Interviewer: The target is the flagellar basal body rod protein FlgB from Alphaproteobacteria, possibly just one domain of it: MDQLSSVLLIKALDGLSARAVVTANNIANASTPGYRPMRVSFEAELSQAAAGGPAAAASVMPRIETMADRGFGTDLRLDLELATASSTAARYTALVEVLSRQLQMQSLAARGSL

The starting binder is an antibody Fv, numbered sequentially along each chain: VH: DVQLQESGPSLVKPSQTLSLTCSVTGDSISSGPWSWIRKFPGNRLEYMGYVFSSENPYYNPSLKSRISITRDTSKNQYYLDLNSVTTEDTATYYCANYGLEYWGQGTLVTVSA VL: DIVLTQSPATLSVTPGNSVSLSCRASQSVDLNLHWYQQKSHESPRLLIKYAMILMSGIPSRFRGRGRGTRFRLSINSVETEDFGMYFCQQANVGLATFGGGTKLEIK

In silico complex, binder last:
């Protein structure tokens, strides 16, 4: 796995991990008065930084922000949070399996002198 | 690059409140959660908690009754307050980002009479 | 809480030899296990994320492996700058926890 791919994978896993935590907090506080739901963004910034190479991609950090109340209502949509949790877990698992496959390929290459 | 720097007193008396400041440059502290970690004599590391906003902190349960982590986005700083300290709170205190990728240099705080 | 147990507590090695450090988790953390180095009078330095991914600027003699509850950090041909403390850390769900550390020292 080349340097850029490794950085992108780390940053994607970091972003998904942050989103999982934030989404879990939103779900746990769905009935808490005054709670301000949060969301995580990173995919667009990471995709844009990837064109600039490994150093640019490495500087990307997930952004976590409180949802604004202007024009969108204040109520937490629990069904949307649960959907986000599910898709986040699926994407995280998929990237972890990519890592596992890369480790297996490296091990086979070393043993087989491929 | 993101840089973090701890500041505060190096000596605190028992029963007082330990108060530390972390100054962040190279990123806005509103971009994510920020952490406090301490290292005791004997090399044991303890994650103390993090803050998103003053209303969304997460604290280690062992410290929950004594700890407060807050932030001031206008100064790009976040803070640790640990109440009712004892000599067992003597440690090197680090600030770090949530992912524990960027750490301050650490500040030793000694609690003694 | 997830307890991380590192072994051995101290590992004495002659430069040029290879070593392997162990970290065991009390329950599965999948690949959410990270490795740090801390030299005297320095802050912890992140070496490896997600059990196996080397951070930028970390020498290729460092290698991480493991999944679930058993993890190892290998250093191939230890150099003098590698001596210091090594910590594993997990952040699966809830509170991040650290292992007790392995001190790598010169024989």
């Amino acid at each position: 796995m080349d340097q850029l791919s490794s950085v992108l994978l780390i940053k994607a896993l970091d972003g998904l991990s942050a989103r999982a935590v934030v989404t879990a907090n939103n779900i746990a506080n769905a009935s808490t008065p005054g709670y301000r739901p949060m969301r995580v963004s990173f995919e667009a910034e990471l995709s844009q930084a990837a064109a600039g190479g490994p150093a640019a991609a490495a500087s990307v950090m997930p952004r976590i922000e409180t949802m604004a109340d202007r024009g969108f209502g204040t109520d937490l949509r629990l069904d949307l949070e649960l959907a986000t949790a599910s898709s986040t877990a699926a994407r995280y698992t998929a990237l972890v399996e990519v890592l596992s496959r890369q480790l297996q390929m490296q091990s086979l290459a070393a043993r087989g002198s491929l | 690059d993101v840089q973090l720097q701890e500041s505060g007193p190096s000596l605190v008396k028992p029963s007082q409140t330990l108060s530390l400041t972390c100054s962040v440059t190279g990123d806005s502290i509103s971009s994510g959660p920020w952490s406090w970690i301490r290292k005791f004599p004997g090399n044991r590391l303890e994650y103390m908690g993090y803050v998103f906003s003053s209303e969304n902190p997460y604290y280690n349960p062992s410290l929950k009754s004594r700890i407060s982590i807050t932030r001031d986005t206008s100064k790009n700083q976040y803070y640790l307050d640990l109440n009712s300290v004892t000599t067992e709170d003597t440690a090197t205190y680090y600030c770090a980002n949530y992912g524990l990728e960027y750490w301050g240099q650490g500040t030793l705080v000694t609690v003694s009479a | 809480d997830i307890v991380l147990t590192q072994s051995p507590a101290t590992l004495s090695v002659t430069p040029g030899n290879s070593v392997s450090l162990s970290c065991r988790a009390s329950q599965s953390v999948d690949l959410n296990l990270h490795w740090y180095q801390q030299k005297s009078h320095e802050s912890p330095r992140l070496l490896i994320k997600y059990a196996m991914i080397l951070m930028s600027g970390i020498p290729s003699r460092f290698r991480g492996r493991g999944r679930g509850t058993r993890f190892r950090l290998s250093i191939n041909s230890v150099e003098t700058e590698d001596f210091g403390m090594y910590f594993c850390q997990q952040a699966n769900v809830g509170l991040a926890t650290f292992g007790g550390g392995t001190k790598l020292e010169i024989k």

Where does it sit?

Designer: The structures and binding outcomes here are all predictions from modeling, not measurements. The light chain lies against target helices bearing I10, L13, L99 and L103, with light K49 and Y50 engaging target D14. The heavy chain covers target V22 and the strand residues M38 and I64. I label binder residues heavy or light; the others belong to the target.

Interviewer: The first round tries light L31I in CDR-L1. Is it predicted to bind worse than the starting design, our baseline?

Designer: No, they're comparable. Isoleucine rests against target V96 and L99 just as leucine does, so this greasy patch seems to accept either shape. The baseline stays.

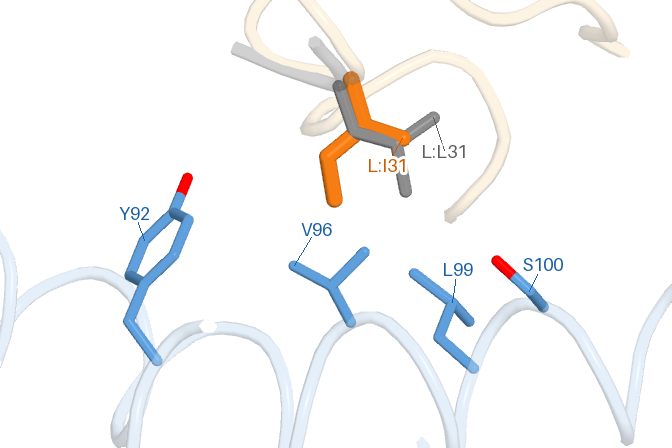
Light L31I near target V96 and L99, with the old side chain gray, the new one orange and target residues blue. Each close-up shows one of several predicted models, with close polar atoms joined by dashes; the description keeps to bonds found in a majority of the models.

Interviewer: Do light M52A and light I53L, together in CDR-L2, tighten predicted binding?

Designer: Yes, and the pair becomes the baseline. Alanine keeps methionine's contact with target L103 but gives up L99. Leucine holds on to I10 and L99 while trading L9 for S6, and light Y50 now reaches I10. The loop may settle more comfortably against the helices, though neither mutation can take the credit alone.

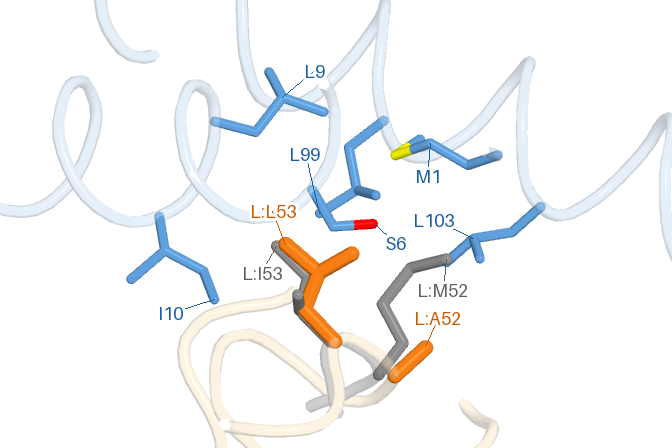
Light M52A and I53L beside target S6, I10, L99 and L103.

Interviewer: How does heavy P33I, in CDR-H1, stack up against that?

Designer: Far ahead in the prediction, so it carries forward too. Proline touches only target I64, whereas isoleucine spans I64 and A18. Heavy D27 also gains a salt bridge to target R63, heavy S31 a hydrogen bond to R63, and heavy F52 a contact with N25. I infer that the longer hydrophobic side chain fills space between helix and strand and helps seat its neighbors.

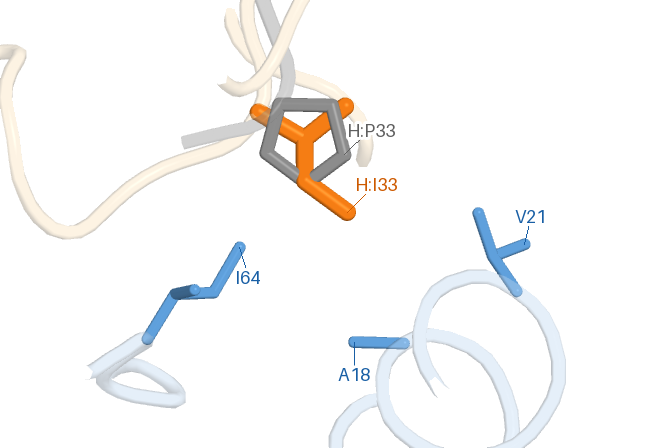
Heavy P33I with target A18, V21 and I64.

Interviewer: Is heavy I33V, at the same position, expected to bind worse than the new baseline?

Designer: Yes, worse. Valine still meets target I64 but loses A18. It is hydrophobic and beta-branched like isoleucine, only a carbon shorter, which suggests that reach is what matters. Isoleucine stays.

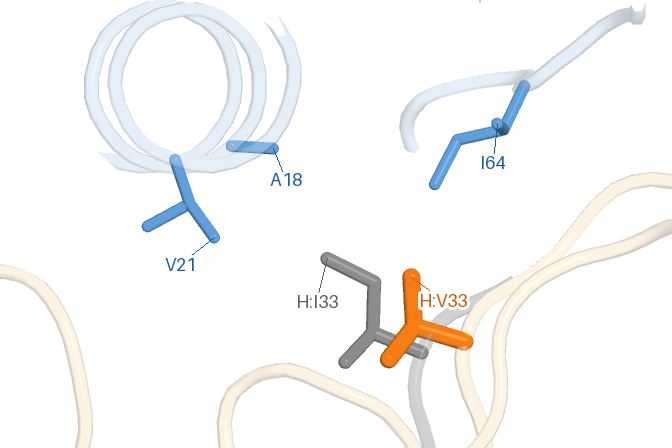
Heavy I33V with target A18, V21 and I64.

Interviewer: Does combining heavy D27N in CDR-H1 with heavy F52S in CDR-H2 give tighter modeled binding?

Designer: No, it's weaker. Neutral asparagine gives up the salt bridge to target R63, and heavy S31's hydrogen bond there goes too. The phenylalanine ring covers target V21, V22, N25, M38 and I64, while serine only grazes M38. Uncovering that largely nonpolar surface is probably costly, but the two effects can't be separated.

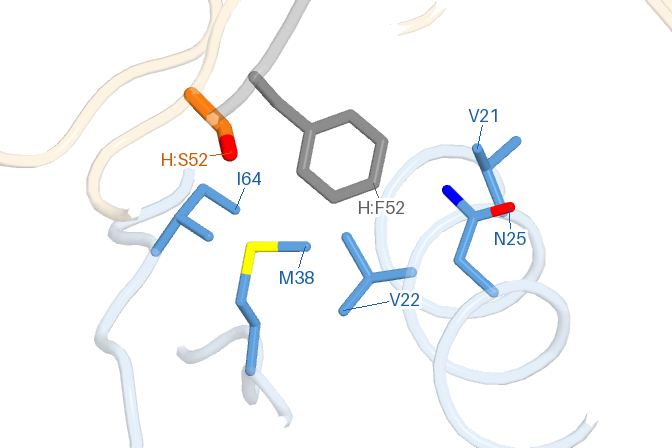
Heavy F52S among target V21, V22, M38 and I64.

Interviewer: Where do heavy S31A in CDR-H1 and heavy N56H in CDR-H2 leave us?

Designer: Roughly level in predicted binding, so the baseline stands. Alanine loses serine's contacts with target R63 but preserves the backbone-to-backbone hydrogen bond with I64. Histidine keeps asparagine's contact with target N25 and adds Y35. Either both changes are minor or they offset each other.

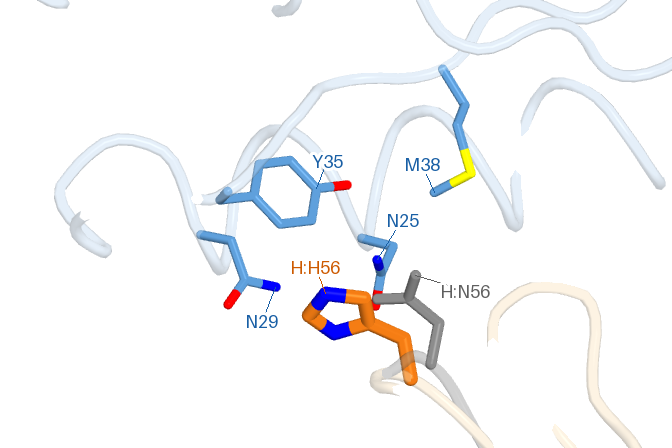
Heavy N56H near target N25 and Y35.

Interviewer: Does heavy G32W, also in CDR-H1, make the prediction worse?

Designer: No, it's comparable, and we keep glycine. Where glycine hardly meets target I64, tryptophan leans on M61, as heavy Y102 now does. However, heavy S31 loses its hydrogen bond to R63, heavy N56 leaves N25, and heavy E101 sits near the similarly charged D14. The ring fits, but its gains may be cancelled nearby.

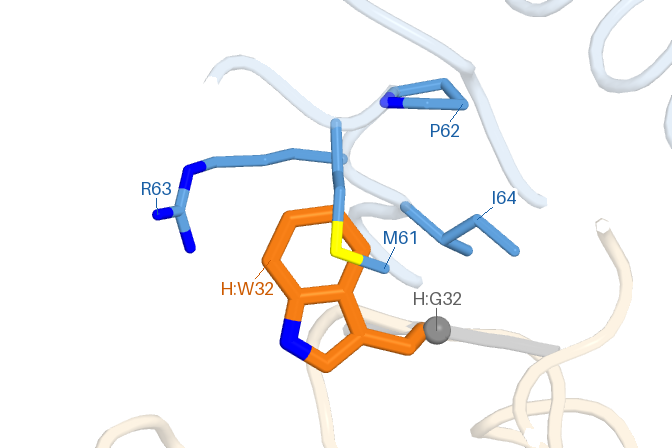
Heavy G32W beside target M61, R63 and I64.

Interviewer: Take heavy S31D with light Y50D, in CDR-L2. Is binding predicted to be tighter?

Designer: No, far weaker. The model can't place this variant reliably, so I can only describe what is removed. The serine contacts target R63. The tyrosine lies against I10 and L13 and hydrogen-bonds to D14, including its backbone. Aspartate there would strip away the ring and put a negative charge near another, a plausible cause, though the heavy mutation may contribute.

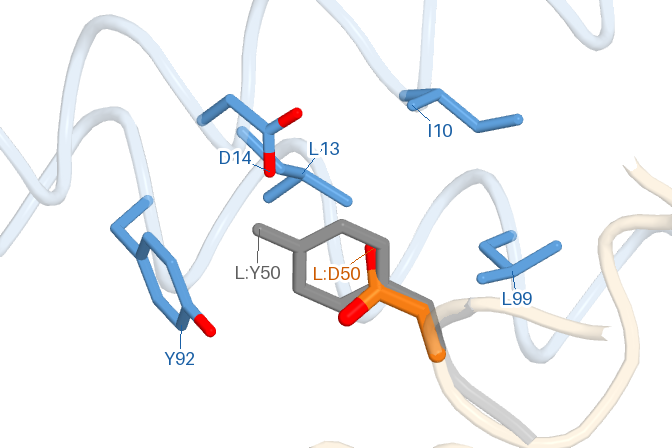
Light Y50D laid onto the baseline pose, near target I10, L13 and D14.

Interviewer: How does light Y50D compare when paired with heavy N56G instead?

Designer: Far behind the baseline in the prediction, again with no trustworthy placement. Glycine removes the side chain that touches target N25. Since both rounds share light Y50D, it is the likelier culprit, although it never appears alone.

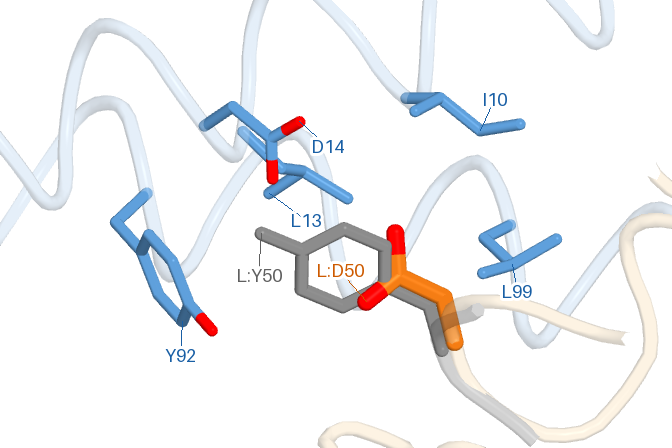
Light Y50D superimposed on the baseline pose, with target I10, L13 and D14.

Interviewer: Is heavy N56V with light K49Y, a framework mutation, computed to be worse?

Designer: Yes, far worse, and the antibody adopts a different pose. Lysine lies along target I10 and forms a salt bridge with D14; tyrosine instead hydrogen-bonds to Q3 and touches P54 and A55. Valine ends up away from N25, just brushing R63. Losing the charge pair may unseat the original pose, but valine's share is unknown.

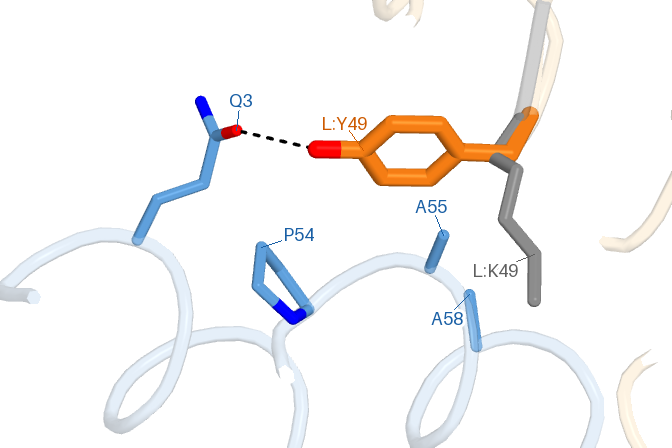
Light K49Y near target Q3, P54 and A55, with the old binder laid onto the new pose.

Interviewer: Does heavy S31N on its own bind more tightly in the model?

Designer: No, binding is essentially unchanged, and serine stays. Like alanine, asparagine drops the contacts with target R63 and retains the backbone bond to I64. That bond needs no particular side chain, which may explain the tolerance.

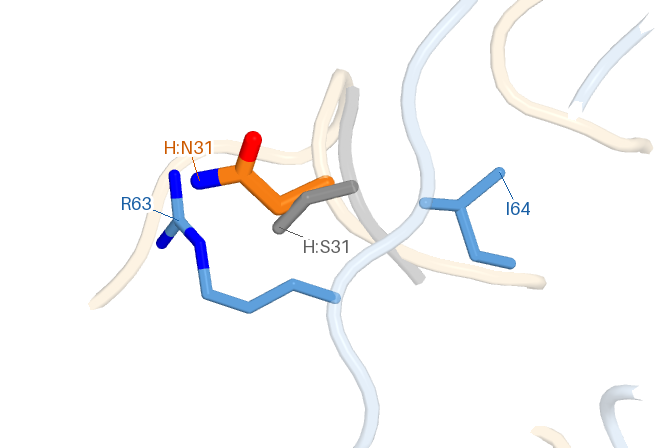
Heavy S31N beside target R63 and I64.

Interviewer: How do heavy S53G in CDR-H2 and light L53F in CDR-L2 stack up?

Designer: Their predicted binding falls behind the baseline. Heavy position 53 only skims target M38 either way. Phenylalanine keeps target S6 and I10, but exchanges leucine's M1 and L99 for L103, and light Y50 loses its hydrogen bond to the D14 backbone. The bulky ring may nudge the loop out of place, though glycine's flexibility could also matter.

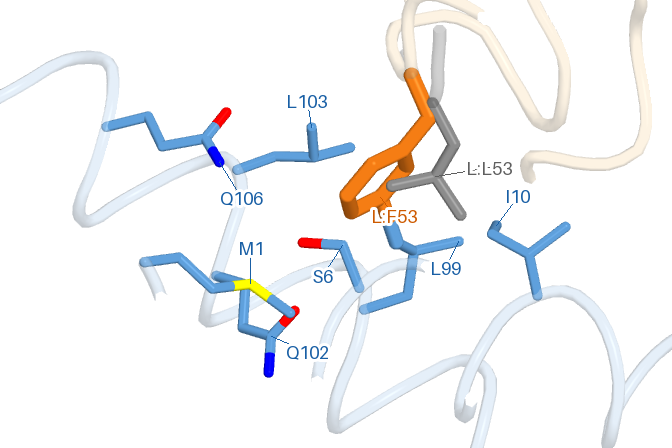
Light L53F among target S6, I10, L99 and L103.

Interviewer: Should we expect worse binding from heavy D27G with light Y50W?

Designer: Yes, worse. Glycine makes no lasting contact, so the salt bridge to target R63 disappears, along with heavy S31's hydrogen bond. Tryptophan sits against target L13, Y92 and L99, but lacks tyrosine's I10 contact and hydrogen bonds to D14. Extra aromatic surface apparently doesn't make up for the combined losses.

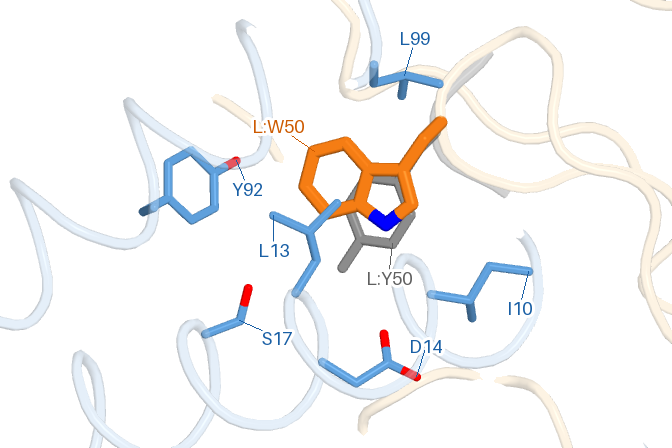
Light Y50W near target L13, D14, Y92 and L99.

Interviewer: Does light K49R strengthen predicted binding?

Designer: No, it weakens it. Arginine keeps both the contact with target I10 and the salt bridge to D14, and light D30 even loses its unfavorable closeness to target E97. The contacts don't explain this result. Positive charge alone seems insufficient, and lysine stays.

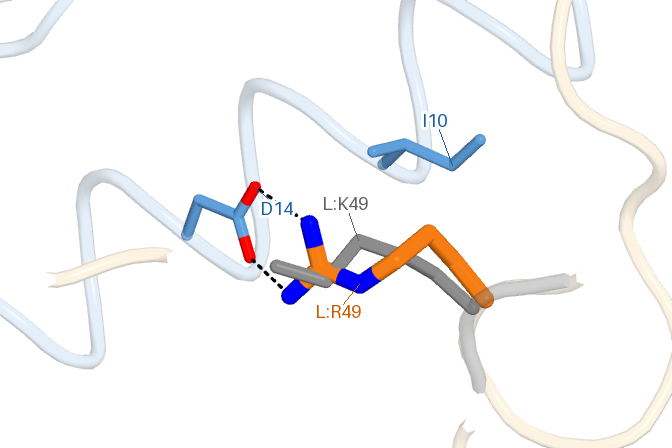
Light K49R with target I10 and D14.

Interviewer: Where does heavy F52Y plus light D30F, in CDR-L1, stand against the baseline?

Designer: About level in the model, so neither is kept. Tyrosine still covers target V22, M38 and I64, losing V21 but hydrogen-bonding to N25. Heavy E55 and N56 pick up target Y35, and heavy Y98 reaches A18. Phenylalanine removes the like-charge pairing with target E97 without finding a stable contact, while light R67 loses its salt bridge to E97. Gains and losses plausibly balance.

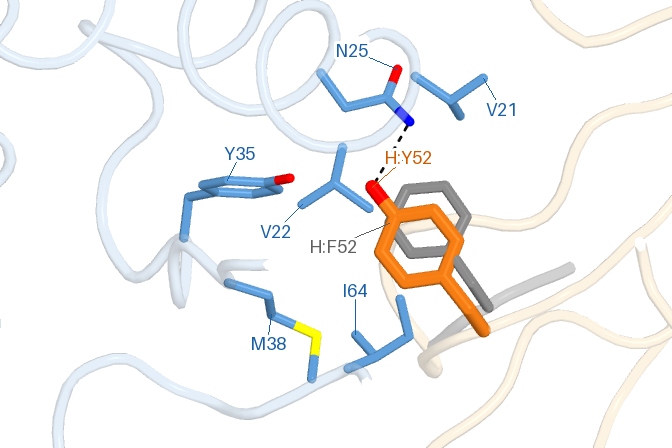
Heavy F52Y among target V21, V22, N25, M38 and I64.

Interviewer: Is light L53G predicted to be worse?

Designer: Yes. Leucine touches target M1, S6, I10 and L99, while glycine scarcely reaches I10. Light Y50 picks up L99 but loses its bond to the D14 backbone, and light L31 lets go of L99. Taken with the phenylalanine round, this suggests a medium-sized aliphatic side chain fits best, so leucine remains.

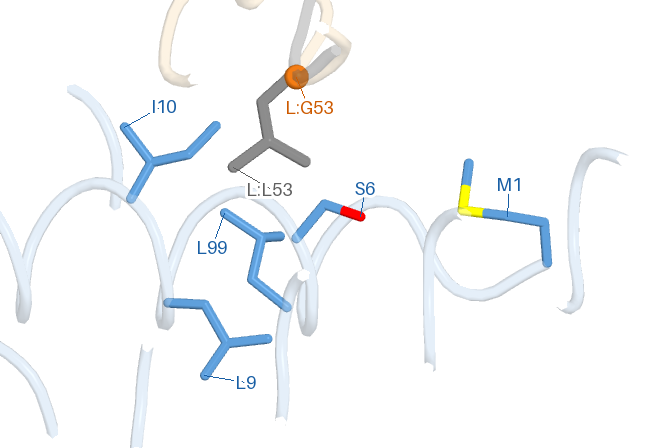
Light L53G near target M1, S6, I10 and L99.

Interviewer: Does heavy N56S give tighter computed binding?

Designer: No, it's essentially unchanged, and the baseline holds. Serine hydrogen-bonds to target N25 where asparagine simply rests against it, and heavy Y102 gains M61. This polar spot seems to accept either arrangement.

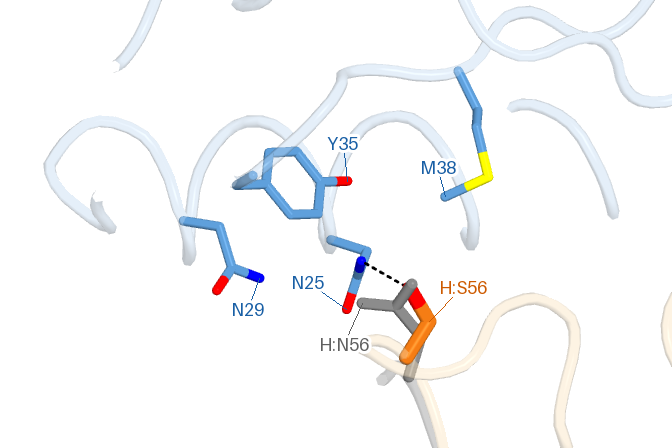
Heavy N56S near target N25 and Y35.

Interviewer: Which design comes out best overall?

Designer: The one carrying light M52A, light I53L and heavy P33I. It is predicted to bind far better than the start, with a confidently modeled interface. Its sequence is: VH: DVQLQESGPSLVKPSQTLSLTCSVTGDSISSGIWSWIRKFPGNRLEYMGYVFSSENPYYNPSLKSRISITRDTSKNQYYLDLNSVTTEDTATYYCANYGLEYWGQGTLVTVSA VL: DIVLTQSPATLSVTPGNSVSLSCRASQSVDLNLHWYQQKSHESPRLLIKYAALLMSGIPSRFRGRGRGTRFRLSINSVETEDFGMYFCQQANVGLATFGGGTKLEIK

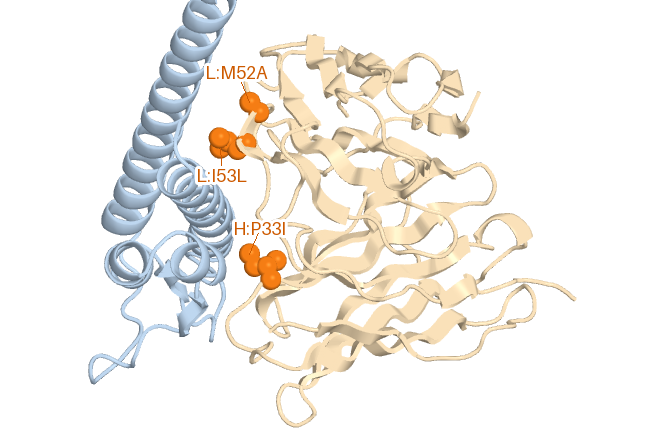
The whole final complex, with the target pale blue, the binder pale orange and side chains that differ from the start as orange spheres.

Interviewer: So what does this target want from a binder?

Designer: The predictions favor well-fitted hydrophobic side chains with polar anchors alongside. On the heavy chain, that means isoleucine at 33, long enough to span target A18 and I64, and an aromatic ring at 52 over V22, M38 and I64. Heavy D27 pairing with target R63 looks useful, though it only ever changes alongside another mutation.

On the light chain, they favor lysine at 49 and tyrosine at 50, both engaging target I10 and D14, and alanine at 52 together with leucine at 53 against the nonpolar helix faces. Heavy 31, 32 and 56 and light 31 tolerate some substitution, without predicted gain.

The clearest things to avoid are shortening heavy 33, emptying light 53 and replacing light K49, even with arginine. Paired mutations also argue against losing the ring at heavy 52, enlarging light 50 or 53, and especially placing a negative charge at light 50, beside target D14.